The site on this target, a thioesterase family protein from Bacterioplanoides, posed a mixed chemical problem: a binder had to satisfy the backbone of an exposed strand edge, cover hydrophobic side chains and accommodate nearby charges of both signs. All structures and binding changes described here were computed by a predictive model, not measured.

Target sequence: MRESHHDTVLLSTTFEVRWSDCDANKHMRHSAYADMAAHTRVKYLESLGLTDQWMKEHQIGPVLFKETTEYFREAHLSDVLTVNVEAGEPTGSDKTITLVCNLYKSDGELAASVSVLSAWIDLVKRKVVPVPEPVHNAPVYQPASATV

Starting binder, a 94-residue minibinder: DDDDDLDALLDALLEAFLEDDDFVFDDDYDDDDGDVFYVLEILFFRDDGSSKLTRYPNLTPDQAEALAAAARAAAKSGKVKINVSPGSLFFVFV

Backbone model:
Amino acid sequence: MRESHHDTVLLSTTFEVRWSDCDANKHMRHSAYADMAAHTRVKYLESLGLTDQWMKEHQIGPVLFKETTEYFREAHLSDVLTVNVEAGEPTGSDKTITLVCNLYKSDGELAASVSVLSAWIDLVKRKVVPVPEPVHNAPVYQPASATV
Amino acid sequence: DDDDDLDALLDALLEAFLEDDDFVFDDDYDDDDGDVFYVLEILFFRDDGSSKLTRYPNLTPDQAEALAAAARAAAKSGKVKINVSPGSLFFVFV
């Protein structure tokens, strides 16, 4: 039996929408959703041991090749958002992962969903490399779509 | 629907770029910001009031041209906004 990957929360964070997160119309700006999602992804990867220091020592850097944000509901100053990161769809590649962040308002309504296709680059050669070992050993790494 | 079809097309092109292990032109990178990368943004408005913004950051000029051309050729009039802008290699996780 196979369960959907998007149902498993890998890490959760909570944010209060700050004045600086809002636009002139007093709505949370679109880029703030992406920023909160990015923070949550960083926290998840750090929890695997993939820290800024680890990546500097290994001379690799993370790169984002695709980011999709779906906006469903507005958020406003002082709203509290829960951001859950989950594994996205398998990519079938040893170089990439997908991650989905779902941003929920305090009433449980989905405000936005941010999906990313991420990879890592050798900073000296400027080439995409296979996922780093901490990622390779984690549930987010799903290269085996060929078994389907 | 129309935005899913466009995504699938662009994803196929992006995957082809990422599967190419021959990076013949990036090995001579100049350290003075000689590499210019581009961001392709595609904003899709839906009838139910939701919207979808897809960003392809970190594209080379050739990749940005190819993806933008494919997007413009496939997009139906009035439903999508497509923007290409210069940028630098962007690290999201740090």

The binder's second strand paired with the target strand through backbone hydrogen bonds to Glu67, Thr69 and Tyr71. Its first helix lay against target Phe65 and Lys66, and its C-terminal loop reached target Pro62, Leu64 and Leu123. Each step mutated the template, meaning the best design so far, initially this one.

## Step 1: L14M+L53D

Binder Leu14, in the first helix, packed against target Phe65, and Leu53, in the second strand, formed a backbone hydrogen bond with target Thr69. The variant was predicted to be affinity-neutral and was not kept. Both contacts survived, probably because methionine is also hydrophobic and strand pairing uses the main chain.

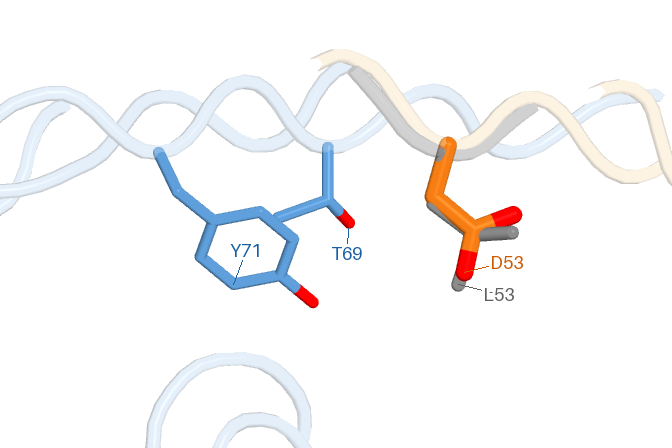
L53D beside target Thr69 and Tyr71, with the old side chain gray, the new one orange and target residues blue. The close-ups each come from a single predicted structure, whose polar contacts are dashed; the text goes by what most predictions agree on, which may be fewer bonds.

## Step 2: E15M+D26W

Binder Glu15, in the first helix, had no steady contact, and loop residue Asp26 grazed target Arg126. The modelled interface bound better, and this variant became the template. Met15 lightly touched target Thr91, Ser93, Thr96 and Leu117, while Trp26 packed against target Ile121 and Arg126 and formed a backbone hydrogen bond with the latter. Replacing acids with nonpolar groups may have buried more surface, but neither mutation could be credited alone.

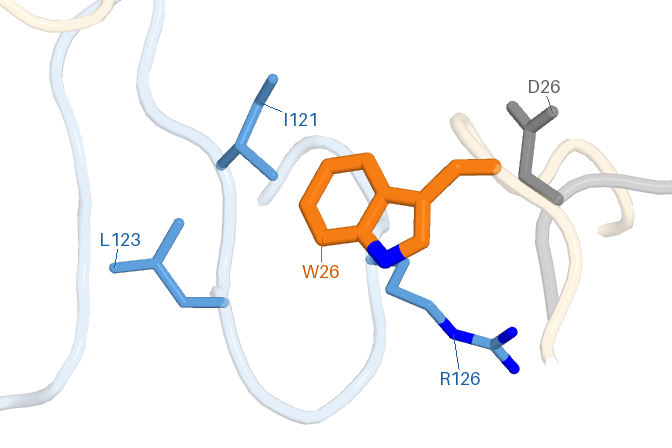
D26W with target Ile121, Leu123 and Arg126.

## Step 3: D22R+V94I

Binder loop residues Asp22 and Val94 only brushed target Lys127 and Val42, respectively. The predicted interaction kept its strength, and the template stayed. Neither replacement made steady contact, suggesting that both positions were peripheral.

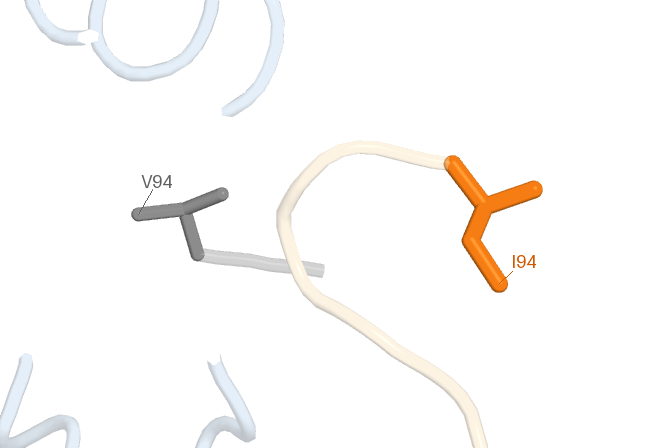
V94I, with the old binder laid onto the new pose and no target residue close enough to draw.

## Step 4: E19Q+F25M

Binder Glu19, in the first helix, hydrogen-bonded to target Ser93 but lay near the like-charged Asp94. Binder loop residue Phe25 packed against target Phe65, Ile121 and Val128 and paired with the Arg126 backbone. The complex was computed to be about equally stable, so neither mutation was adopted. Gln19 kept the hydrogen bond without the charge, and Met25 lost only Val128, making both apparently adequate substitutes.

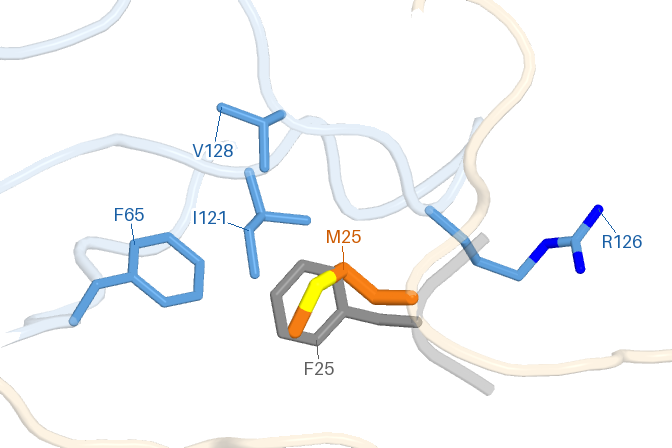
F25M among target Phe65, Ile121, Arg126 and Val128.

## Step 5: K76T+V92F

Binder loop residue Lys76 had no steady contact, and Val92 barely reached target Pro62. In predicted binding, the pair was an improvement and gave the new template. Phe92 packed against target Pro62, and Met15 settled onto target Thr96, although a few contacts elsewhere lapsed. Aromatic rings stack well on proline, a plausible reason since Thr76 remained out of contact, but V92F was not tested alone.

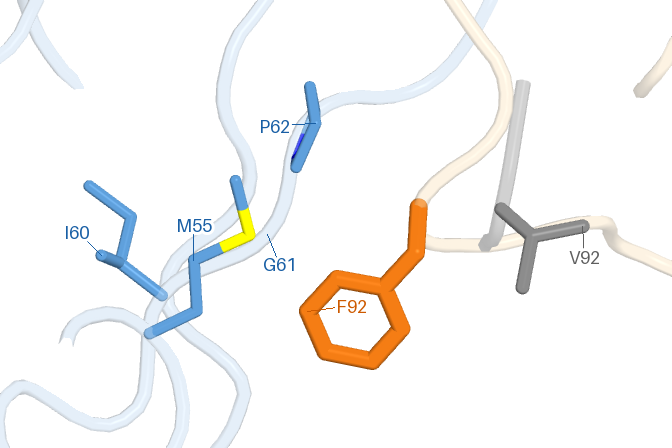
V92F with target Met55, Ile60, Gly61 and Pro62.

## Step 6: D20A+P57F

Binder Asp20, in a loop, had no steady contact, while Pro57, in the second strand, packed against target Leu64 and Phe65. The variant was predicted to reduce affinity and was dropped. Phe57 kept that packing and added a backbone hydrogen bond with Phe65, and Ala20 made no steady contact. However, binder Asp21, Val24 and Trp26 each lost a contact with target Arg126 or Lys127, so a disturbed loop may have been responsible.

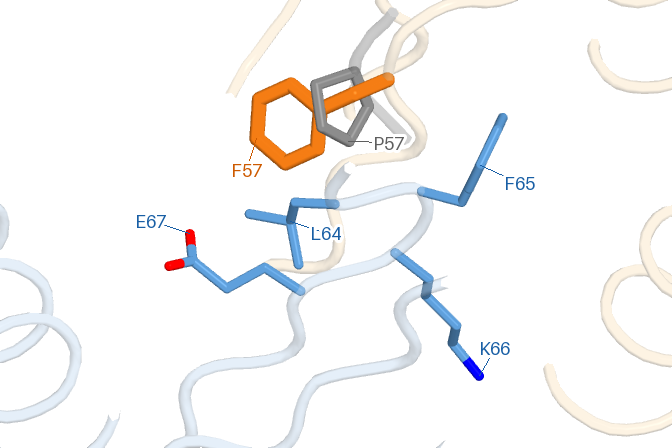
P57F beside target Leu64, Phe65, Lys66 and Glu67.

## Step 7: T54R+P57F

Binder Thr54, in the second strand, packed against target Lys66 and hydrogen-bonded to Thr68; Pro57 rested on target Leu64 and Phe65. The modelled interface bound worse, and the template was retained. Phe57 behaved as before. Arg54 kept the hydrogen bond but brought a long, positive side chain beside target Lys66, so bulk or repulsion may have contributed.

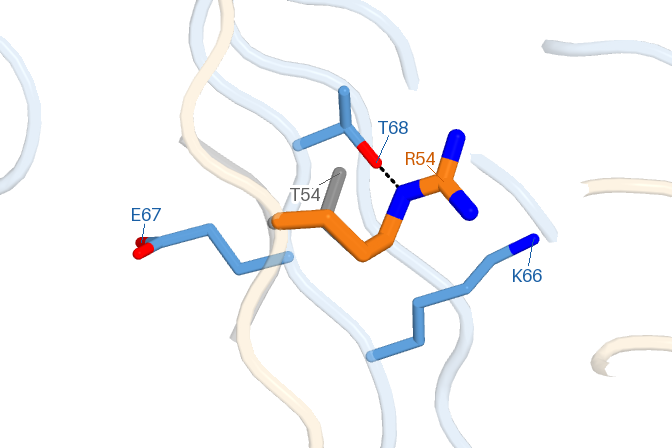
T54R beside target Lys66, Glu67 and Thr68.

## Step 8: W26G+V94Q

Binder Trp26 packed against and hydrogen-bonded to target Arg126, while Val94 had no steady partner. The interaction was predicted to hold its strength, leaving the template unchanged. Gly26 only grazed Arg126, and Gln94 brushed target Asp52 and Lys56. Binder Phe23 gained contacts with target Lys127 and Val128, perhaps compensating, although the salt bridge from binder Asp21 to target Lys95 lapsed. The tryptophan ring therefore appeared dispensable.

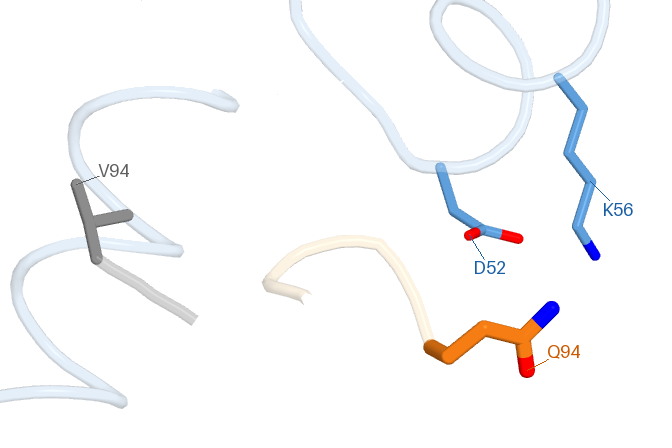
V94Q near target Asp52 and Lys56, with the old binder laid onto the new pose.

## Step 9: F91K+F93D

In the binder's C-terminal loop, Phe91 packed against target Val63, Ile121 and Leu123, and Phe93 lightly touched target Pro62 and Val63. Computed stability was about the same, and the pair was not kept. Lys91 lost contact, while Asp93 paired with the target's Pro62 backbone and packed on Leu64. Binder Phe90 and Phe92 took over Phe91's partners, which likely preserved the hydrophobic cover.

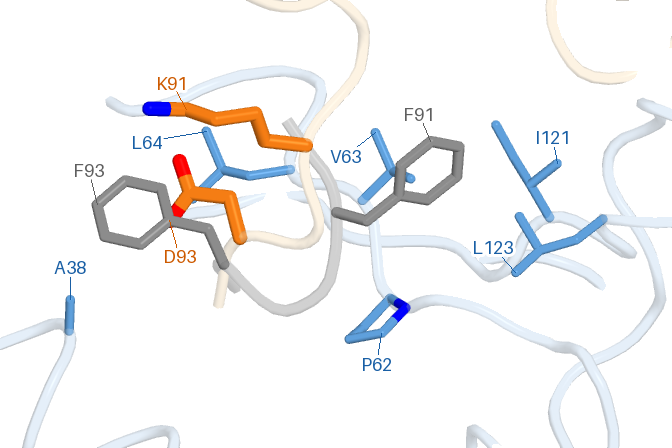
F91K and F93D with target Ala38, Pro62, Val63, Leu64, Ile121 and Leu123.

## Step 10: S50T+F93D

Binder Ser50, in the second strand, grazed target Tyr71 and Phe72, as Phe93 did target Pro62 and Val63. Predicted binding showed neither gain nor loss, and the template stayed. Thr50 packed against Phe72, and Asp93 formed a salt bridge with target Arg41. These contacts may have been too exposed to add much.

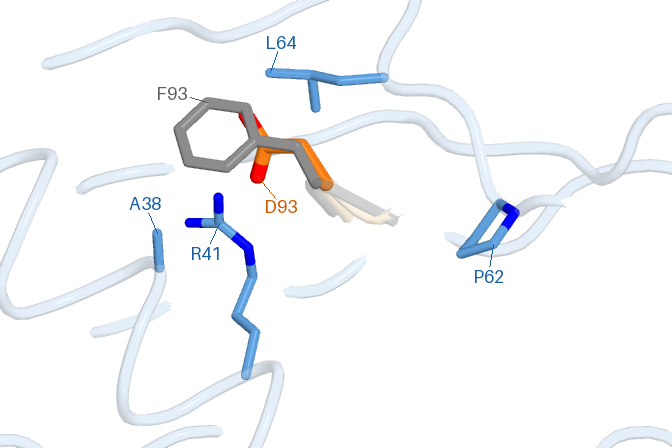
F93D with target Ala38, Arg41, Pro62 and Leu64.

## Step 11: R55Q+P57F

Binder Arg55, in the second strand, held target Glu67 by a backbone hydrogen bond and a salt bridge; Pro57 lay on target Leu64 and Phe65. The variant was predicted to be affinity-neutral and was set aside. Gln55 retained only the backbone bond, while Phe57 again bonded to Phe65 and also packed on Glu67. The salt bridge, also lost without evident cost in step 1, seemed nonessential.

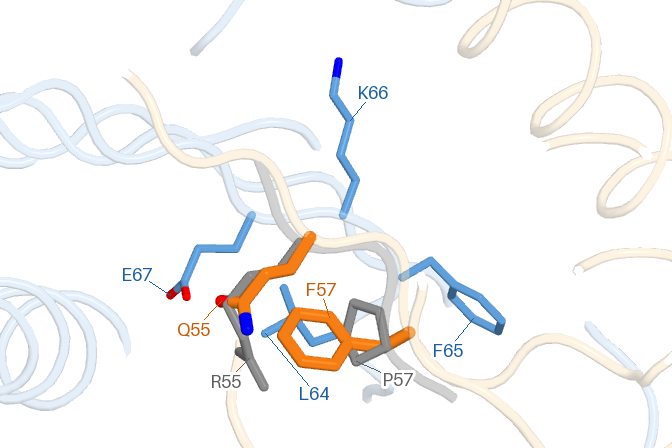
R55Q and P57F along target Leu64, Phe65, Lys66 and Glu67.

## Step 12: L18I+P57F

Binder Leu18, in the first helix, packed against target Phe65, which Pro57 also touched along with Leu64. The modelled interface bound no differently, and the template stood. Ile18 extended its packing to target Lys95 and Thr96, and Phe57 again added its backbone bond. With two neutral pairings, P57F seemed tolerable, pointing toward its partner mutations in steps 6 and 7.

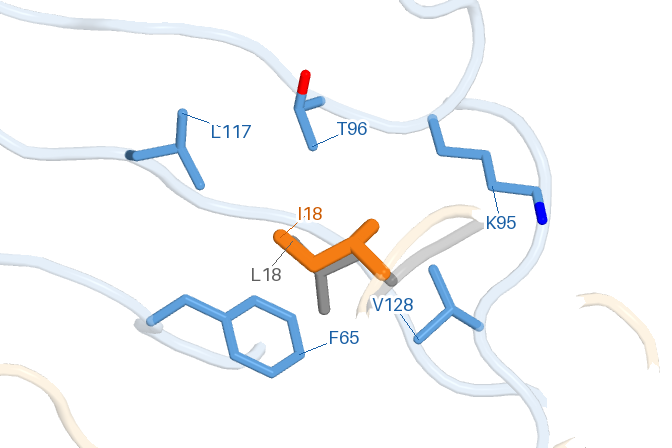
L18I with target Phe65, Lys95, Thr96, Leu117 and Val128.

## Step 13: W26G+F91Y

Binder Trp26 engaged target Arg126, and Phe91 covered target Val63, Ile121 and Leu123. The predicted interaction remained as strong as the template's, which was kept. Gly26 barely reached Arg126, and Tyr91 made no steady contact. Binder Phe23 again engaged target Lys127 and Val128, but the contacts did not explain why losing Phe91's packing was tolerated.

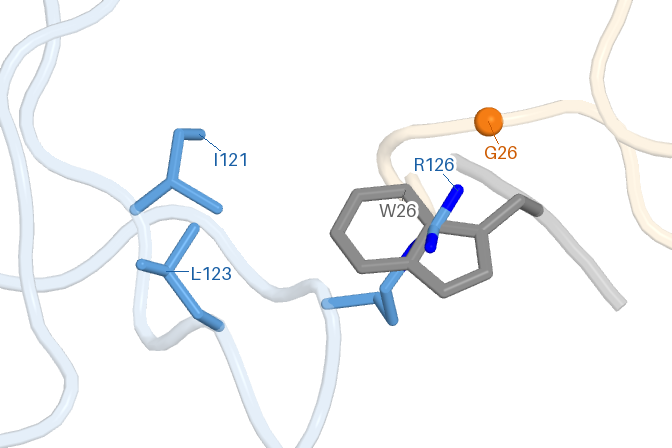
W26G with target Ile121, Leu123 and Arg126.

## Step 14: F23W+T54Y

Binder loop residue Phe23 brushed target Arg126 and Lys127, while Thr54 packed against target Lys66 and hydrogen-bonded to Thr68. The complex was computed to be far less stable, and the variant was discarded. Trp23 made only glancing contacts, and Tyr54 packed on both partners but lost the hydrogen bond. Together with step 7, this suggested that position 54 suited a small, strand-favoring side chain, although neither substitution was isolated.

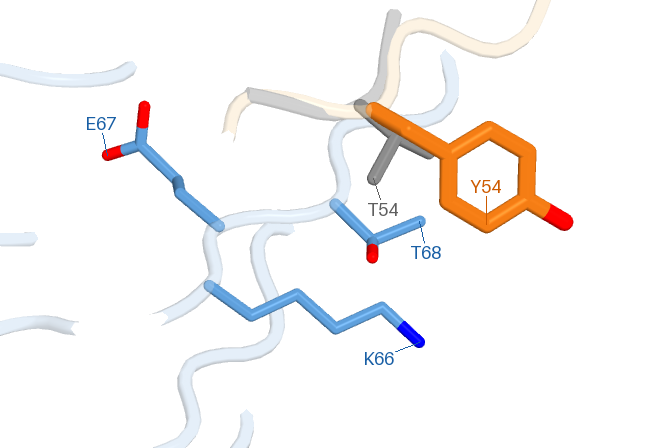
T54Y beside target Lys66, Glu67 and Thr68.

## Step 15: D21K+D27V

Binder loop residue Asp21 formed a salt bridge with target Lys95 and a backbone hydrogen bond with Lys127, while Asp27 grazed target Arg126. In predicted binding, this was a large step backward, and the template was retained. The variant could not be placed confidently, so its contacts were unknown. Removing two acids and adding a lysine near these basic residues may have caused repulsion.

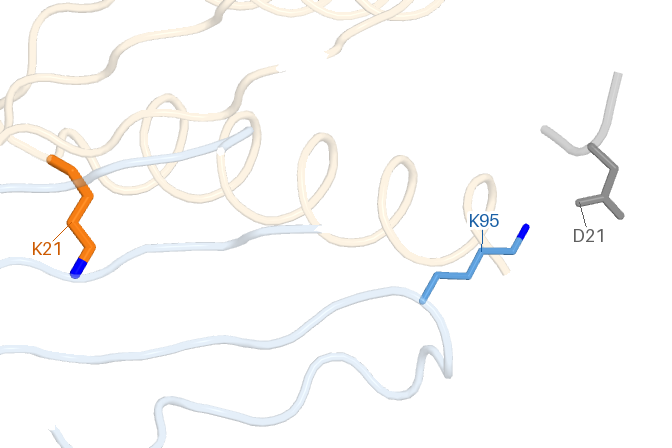
D21K near target Lys95, with the variant laid onto the earlier design's pose.

## Final design and site preferences

The best design came from step 5 and carried E15M+D26W+K76T+V92F. It had a confidently modelled interface and was predicted to bind better than the starting binder.

Final sequence: DDDDDLDALLDALLMAFLEDDDFVFWDDYDDDDGDVFYVLEILFFRDDGSSKLTRYPNLTPDQAEALAAAARAAATSGKVKINVSPGSLFFFFV

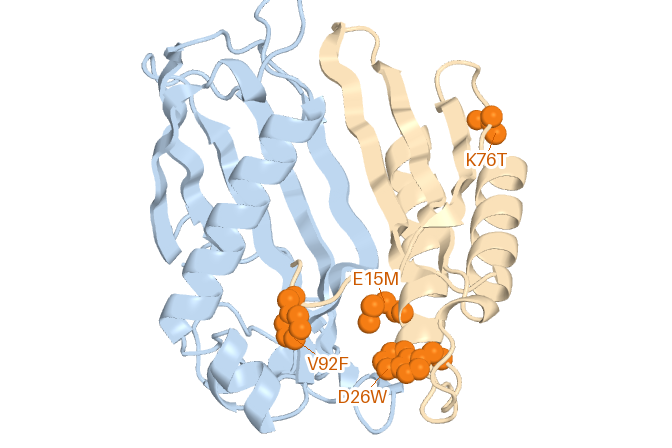
The final complex, with the target pale blue, the binder pale orange and side chains that differ from the start as orange spheres.

The predictions favored an interface built on backbone pairing from binder positions 51, 53 and 55 to target Tyr71, Thr69 and Glu67, with a small hydrogen-bonding threonine at 54. Hydrophobic side chains at binder positions 14, 18, 25 and 57 covered target Phe65 and tolerated the nonpolar exchanges tried. Binder Asp11 and Arg46 complemented target Lys66 and Glu70, though neither was varied.

The predicted gains accompanied methionine at 15, near target Thr96, and phenylalanine at 92, on target Pro62, each introduced with a second mutation. Binder positions 26, 91, 93 and 94 were permissive. The predictions favored keeping the binder loop acidic where it faced target Lys95, Arg126 and Lys127, and avoiding bulky or positive residues at 54, with the caution that every such inference rested on paired mutations.